# Mutating a minibinder against a DUF2019 domain-containing protein

The target is a DUF2019 domain-containing protein from Actinomycetes.

Target sequence: MTSSVPPDVPALIERYEALAVAWDTEAVAKRANKIFDQLHAIALHLRPDAEGRKRLEALLAHPNRGVRLKAAGDCLAWASPAAVSALEELVTPRGRHSLSAETTLQEFRAGRMSVDW

Starting binder: RLFRLEDVLRHVLSLVGDPEEILDGLSEEPERMKRAVEAMEADDDVDDEVIEAALRPLVQAILEEIRRRRQ

Folding the sequences together gives this model.
């Protein structure tokens, strides 16, 4: 069910996970960017909610590296230690999304990452 | 491929601002670097490791430019 009504947190997390997998596999960059923006919008809805934050952190253990990257970036909004750990695991060993993970950690640790978005 | 230029840029730039605004306003040097990486990405014979080696300094140049704008 596509939601035009604010869905509950479990439904938002299910949609986020599906979109993150789709983002990671999308062949067309413009379509991937639109999926990325939808993920951002969901994360904004989840960020102020304690259950939402916990469920996003659960995705840090996801088998898909793209899901882990996206969830980790979103969980840095509250300086999640688990998000830092997940990003470190994406950097080493080198693989898919390692550059993005490494750069994300760089900006976060230097205090340069925006959190007012 | 291990990555796509657009995906890396969208992800990284979203950490520090609006990716579209940032990319629209790039100075000459980062813009030239971006076009060079785009050309490498379009070439099937260029390995992902070579592209990553070019993409890393591009990402850093863009982030450094943003820092300069905000001082």
């Amino acid at each position: 069910m596509t939601s035009s009504v604010p869905p509950d947190v479990p439904a938002l997390i299910e949609r986020y996970e599906a979109l993150a997998v789709a983002w990671d596999t999308e062949a067309v960059a413009k379509r991937a960017n639109k999926i990325f923006d939808q993920l951002h919008a969901i994360a904004l809805h989840l960020r102020p909610d304690a259950e939402g934050r916990k469920r996003l952190e659960a995705l840090l253990a996801h088998p898909n590296r793209g899901v882990r990257l996206k969830a980790a970036g979103d969980c840095l909004a509250w300086a999640s230690p688990a998000a830092v750990s997940a990003l470190e695991e994406l950097v080493t060993p080198r693989g898919r999304h390692s550059l993005s993970a490494e750069t994300t950690l760089q900006e976060f640790r230097a205090g340069r990452m925006s959190v007012d978005w | 491929r291990l990555f796509r230029l657009e995906d890396v840029l969208r992800h990284v730039l979203s950490l520090v601002g609006d990716p579209e605004e940032i990319l629209d306003g790039l100075s000459e040097e980062p813009e030239r670097m971006k076009r060079a990486v785009e050309a490498m990405e379009a070439d099937d014979d260029v390995d992902d490791e070579v592209i990553e080696a070019a993409l890393r300094p591009l990402v850093q140049a863009i982030l450094e430019e943003i820092r300069r704008r905000r001082q």

All structures and binding effects here are computed predictions, not experimental measurements.

## Trial 1

The way I see it, V8→A + H11→F + E52→R + L63→Q is a large predicted loss against the starting binder, which stays. No reliable bound pose emerges, so there are no new contacts to inspect. Binder E52 originally forms a salt bridge with target R94, and an arginine there might repel it, but any of the four mutations could contribute.

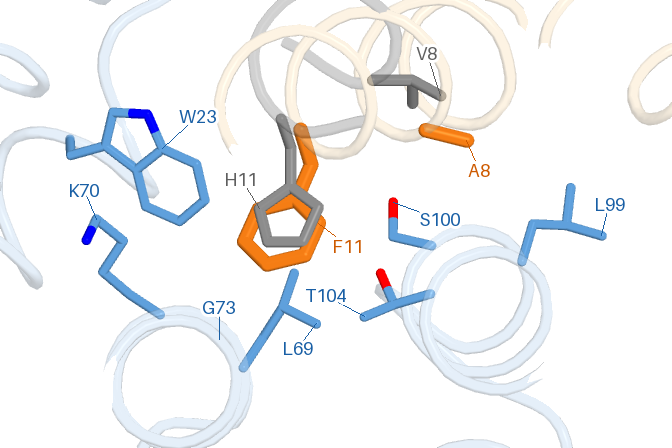
H11→F and V8→A near target W23, L69, K70, L99, S100 and T104, with old side chains gray, new ones orange and target residues blue. Here and below, any dashes link polar atoms that lie close in one sampled model; the text goes by what most predictions agree on, which may be fewer bonds.

## Trial 2

Should D7→V be made, recognition of the target is predicted to improve. In the binder's first helix, the aspartate only grazes target W23 and A32, whereas valine nestles against W23 and A29. This nonpolar patch probably prefers a small, uncharged side chain to a carboxylate. Although binder R1 and R4 lose hydrogen bonds, this becomes the best design so far.

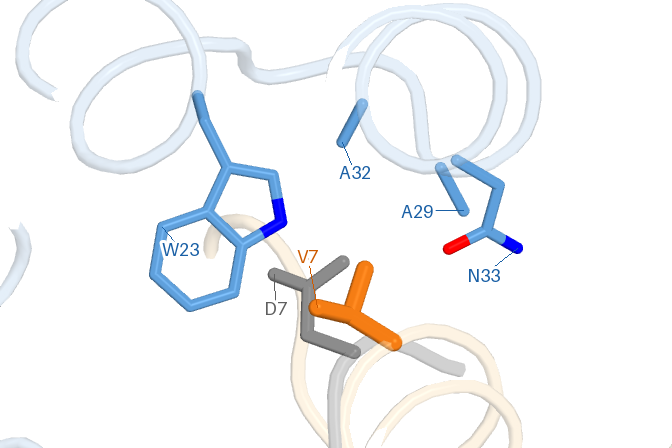
D7→V beside target W23, A29, A32 and N33.

## Trial 3

The L55→M variant is modelled to engage the target about as strongly as the best design so far. Both side chains reach from the binder's fourth helix to target L99, so one hydrophobic contact apparently substitutes for another. Leucine stays.

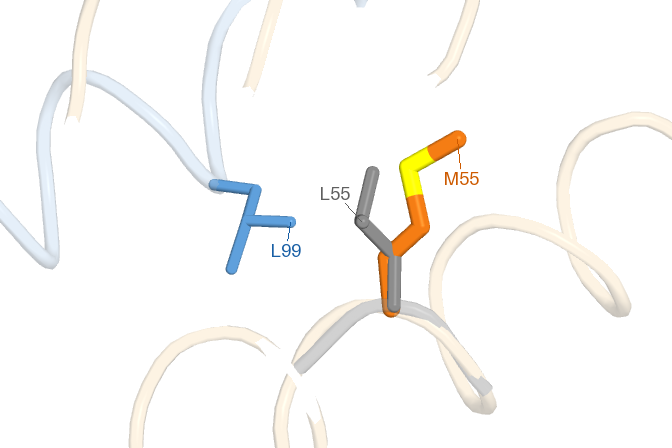
L55→M beside target L99.

## Trial 4

R4→N + R10→Y + D18→N + R67→H outperforms the best design so far in predicted binding, and all four carry forward. Binder Y10 still lies against target N33 and F36, and replaces the salt bridge to D37 with packing and a hydrogen bond. Binder N18 gains contact with target W117, while N4 merely brushes A29.

In the binder's fourth helix, H67 gives up a salt bridge to target E107 but hydrogen bonds to both E107 and R112, no longer setting arginine against arginine. Several of these changes could help, and none is tested alone.

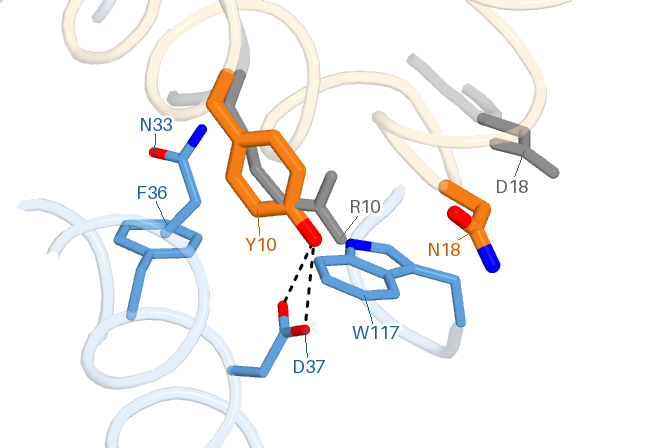
R10→Y and D18→N with target N33, F36, D37 and W117.

## Trial 5

The L5→V + H11→F + D47→S + P57→D variant is expected to bind more avidly than the best design so far, and replaces it. Binder F11 keeps the histidine's contacts with target W23, F36 and L69 and adds K70 and S100. A nonpolar ring plausibly suits this largely hydrophobic pocket.

The other three positions make no lasting target contact, but could act through the binder's fold, so credit stays with the group. H11→F also appears in trial 1, a reminder that a losing set does not condemn each member.

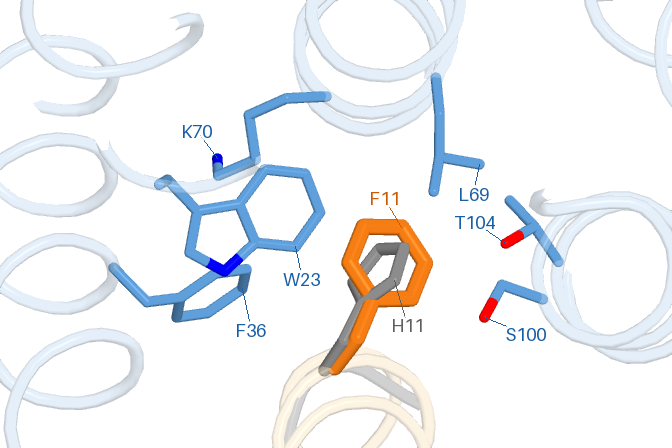
H11→F among target W23, F36, L69, K70, S100 and T104.

## Trial 6

Following V59→I, the binder is predicted to bind about as strongly as before. The valine, in its fourth helix, skims target T103, while isoleucine rests on L99. The added contact brings no clear benefit, so valine stays.

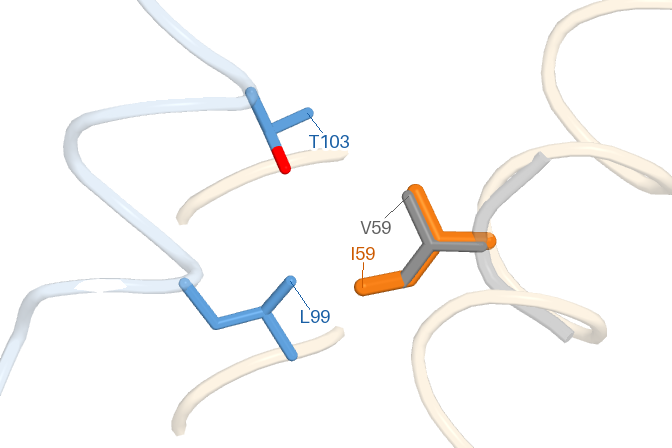
V59→I near target L99 and T103.

## Trial 7

To my eye, R1→M + N4→A + V12→R + N18→D is a major loss for predicted binding, and it is dropped. Binder V12 sits against target S100 and T103. Arginine hydrogen bonds to T103 but loses S100, and nearby binder L15 and V16 lose packing too. A long, charged side chain may fit poorly here. The other mutated positions keep similar contacts, though that does not clear them.

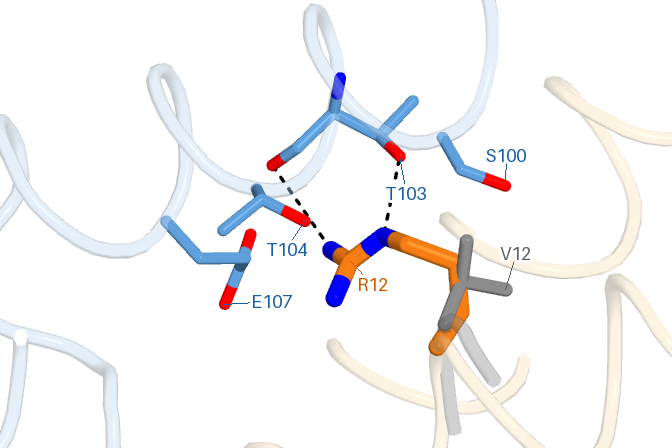
V12→R with target S100, T103, T104 and E107.

## Trial 8

With F3→E + Y10→W + V16→I + V59→I, recognition of the target should continue essentially unaltered in the model. Binder W10 reproduces the tyrosine's contacts, including the hydrogen bond to target D37, suggesting that either ring can serve. Binder I16 still meets target E107, and I59 again reaches L99. Binder E3 gains contacts with target R96 and H97, while neighboring L2 loses packing. Nothing carries forward.

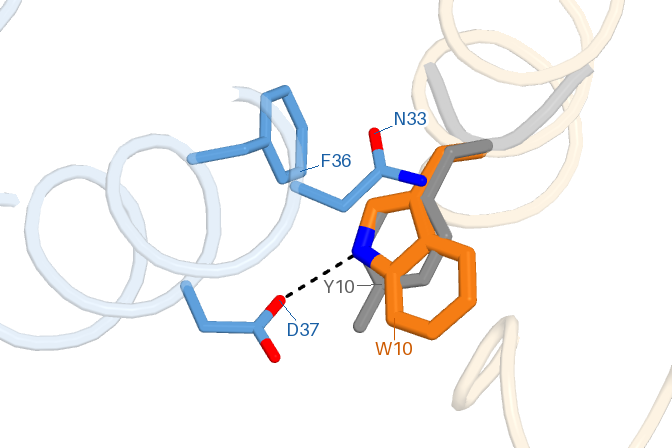
Y10→W against target N33, F36 and D37.

## Trial 9

The L2→F variant engages the target about as strongly as the best design so far, by prediction. Near the binder's N-terminus, phenylalanine retains contact with target G95 and the backbone hydrogen bond to R96, but no longer packs against R96. The ring seems to offer no advantage, and leucine stays.

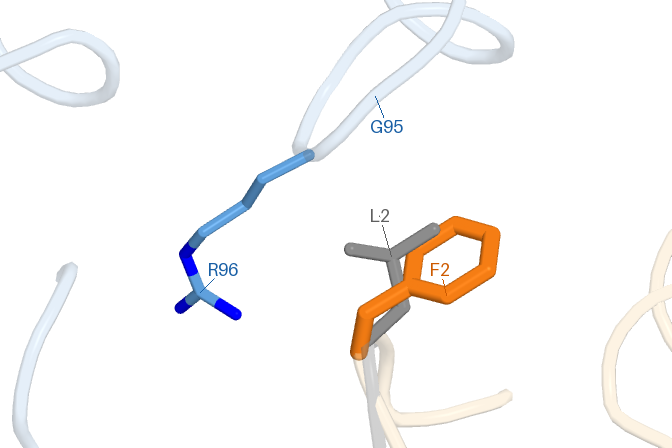
L2→F beside target G95 and R96.

## Trial 10

L63→A underperforms the best design so far in computed binding and is set aside. The leucine, in the binder's fourth helix, rests against target E107, whereas alanine hardly reaches E107 or R112. Even a glutamate offers nonpolar carbons to pack against, and losing that fit is a likely cost. Binder L2 and V12 also lose contacts, while others form elsewhere.

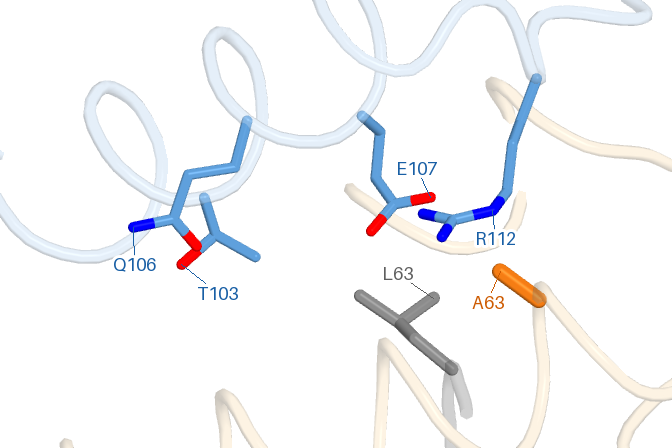
L63→A near target T103, Q106, E107 and R112.

## Trial 11

The V7→Y + L15→D + G17→F + R56→K variant is expected to bind far less avidly than the best design so far, and is discarded. Binder D15 loses the leucine's packing on target T103 and T104, meeting M113 instead. Binder F17 loses the glycine's backbone hydrogen bonds to target S114 and W117, perhaps because the loop needs glycine's flexibility.

Binder Y7 gives up target W23 despite gaining a hydrogen bond to the E26 backbone, while K56 preserves the salt bridge to E102. I suspect positions 15 and 17 most, but the effects are not separated.

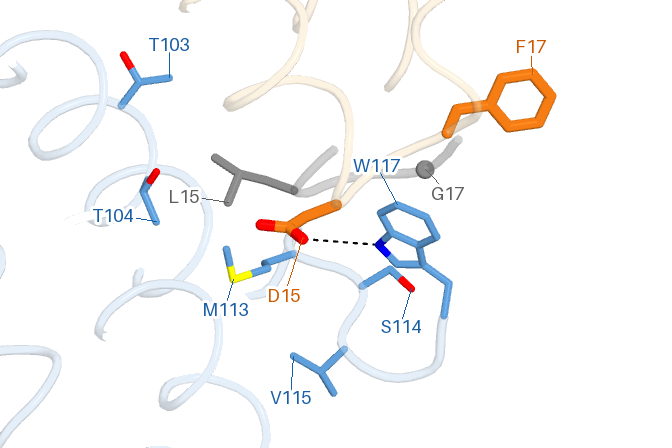
L15→D and G17→F with target T103, T104, M113, S114, V115 and W117.

## Trial 12

Following V7→A + V8→Q + V12→A + R69→A, predicted binding is about as strong as before, and the set is not kept. Binder A7 and A12 make only glancing contact where the valines lie against target W23, A29, S100 and T103. Binder position 8 remains marginal, and 69 stays off the interface.

New contacts from binder R1 and F3 might compensate. Alternatively, trial 2's gain may owe more to removing aspartate than to adding valine.

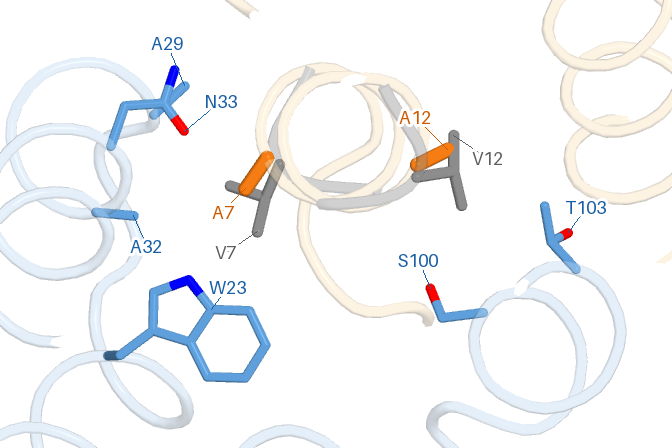
V7→A and V12→A near target W23, A29, A32, N33, S100 and T103.

## Trial 13

I read L15→W + N18→W + E52→Y + L63→N as a heavy predicted loss for binding, so it goes no further. Binder W15 leaves target T103 and T104 for G73, D74 and M113, and W18 scarcely meets W117. Binder Y52 loses the salt bridge to target R94, while N63 trades packing on E107 for a hydrogen bond. With so much disturbed, no single mutation can take the blame.

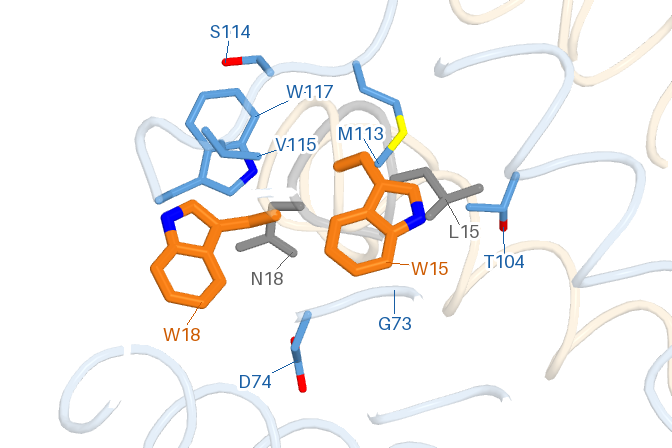
L15→W and N18→W with target G73, D74, T104, M113, S114, V115 and W117.

## Trial 14

Should N4→S + V8→A + E52→D + L63→I be made, recognition is predicted to stay about level. Binder D52 loses contact with target L99 but keeps the R94 salt bridge, and I63 still packs against E107. Positions 4 and 8 remain peripheral. Preserving the acid and the hydrophobic bulk may explain the tolerance, but the set is not adopted.

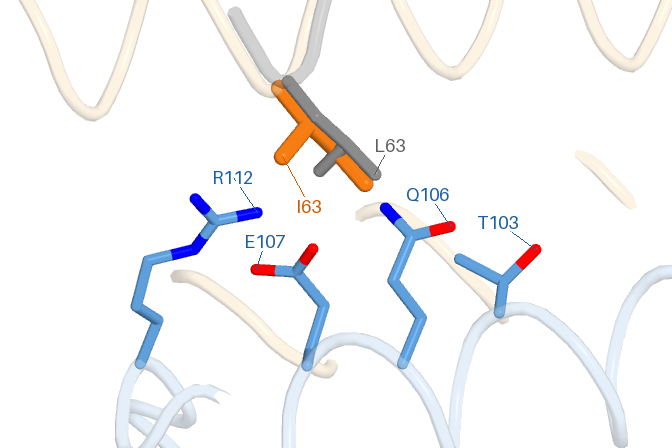
L63→I near target T103, Q106, E107 and R112.

## Trial 15

The L15→W variant is modelled to engage the target less strongly than the best design so far. Tryptophan adds contacts with target G73, M113 and V115 and a hydrogen bond to T104. However, it loses T103, and binder G17 loses its backbone bond to target S114. The bulky ring probably displaces the adjoining loop, so leucine stays.

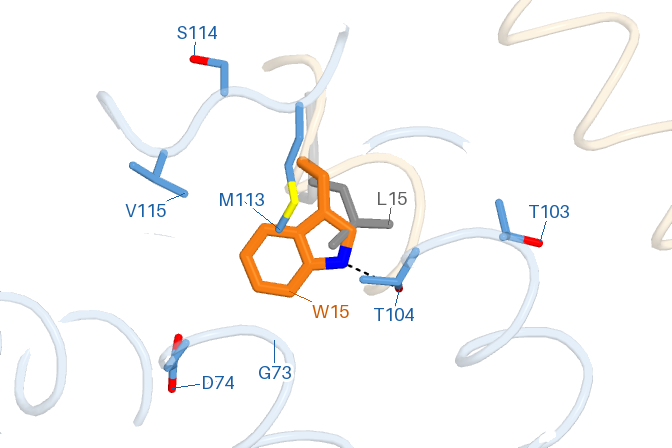
L15→W among target G73, D74, T103, T104, M113, S114 and V115.

## Trial 16

S14→P falls short of the best design so far in predicted binding and is dropped. Proline keeps the serine's contacts with target W117 but loses F36. Binder G17 also loses its backbone bonds to target S114 and W117, and N18 leaves W117. Lacking a backbone NH, proline may distort the end of the first helix and the following loop.

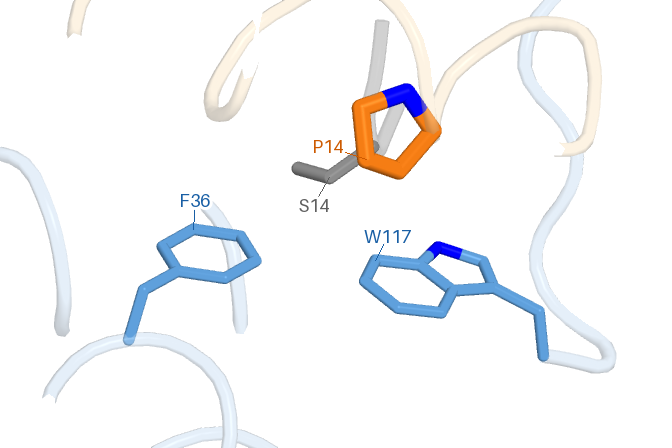
S14→P beside target F36 and W117.

## What the predictions favor

The overall best design comes from trial 5 and carries R4→N + L5→V + D7→V + R10→Y + H11→F + D18→N + D47→S + P57→D + R67→H. It is predicted to bind far better than the start, with a confidently modelled interface.

Final binder: RLFNVEVVLYFVLSLVGNPEEILDGLSEEPERMKRAVEAMEADDDVSDEVIEAALRDLVQAILEEIHRRRQ

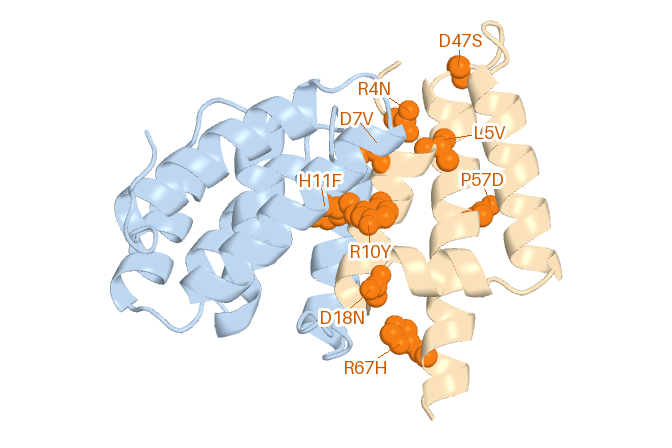
The whole final complex, with the target pale blue, the binder pale orange and side chains that differ from the start as orange spheres.

On the binder's first helix, the predictions favor a small, uncharged residue at 7 near target W23 and A29, and a hydrogen-bonding aromatic at 10 by F36 and D37. They also favor phenylalanine at 11 in the W23, F36 and L69 pocket, though 10 and 11 are tested only in groups. Keep binder 12 small and 15 leucine against target T103, and preserve S14 and G17 for backbone bonding to the target's S114 and W117.

On the binder's fourth helix, the favored pattern is an acid at 52 facing target R94, a hydrophobic residue at 55 on L99, leucine or isoleucine at 63 on E107, and histidine at 67 between E107 and R112.

Avoid aspartate at binder position 7, proline at 14, tryptophan at 15 and alanine at 63, each predicted to bind worse in a single-mutation comparison. Arginine at 12 or 52, aspartate at 15 and phenylalanine at 17 are suspect only from grouped losses.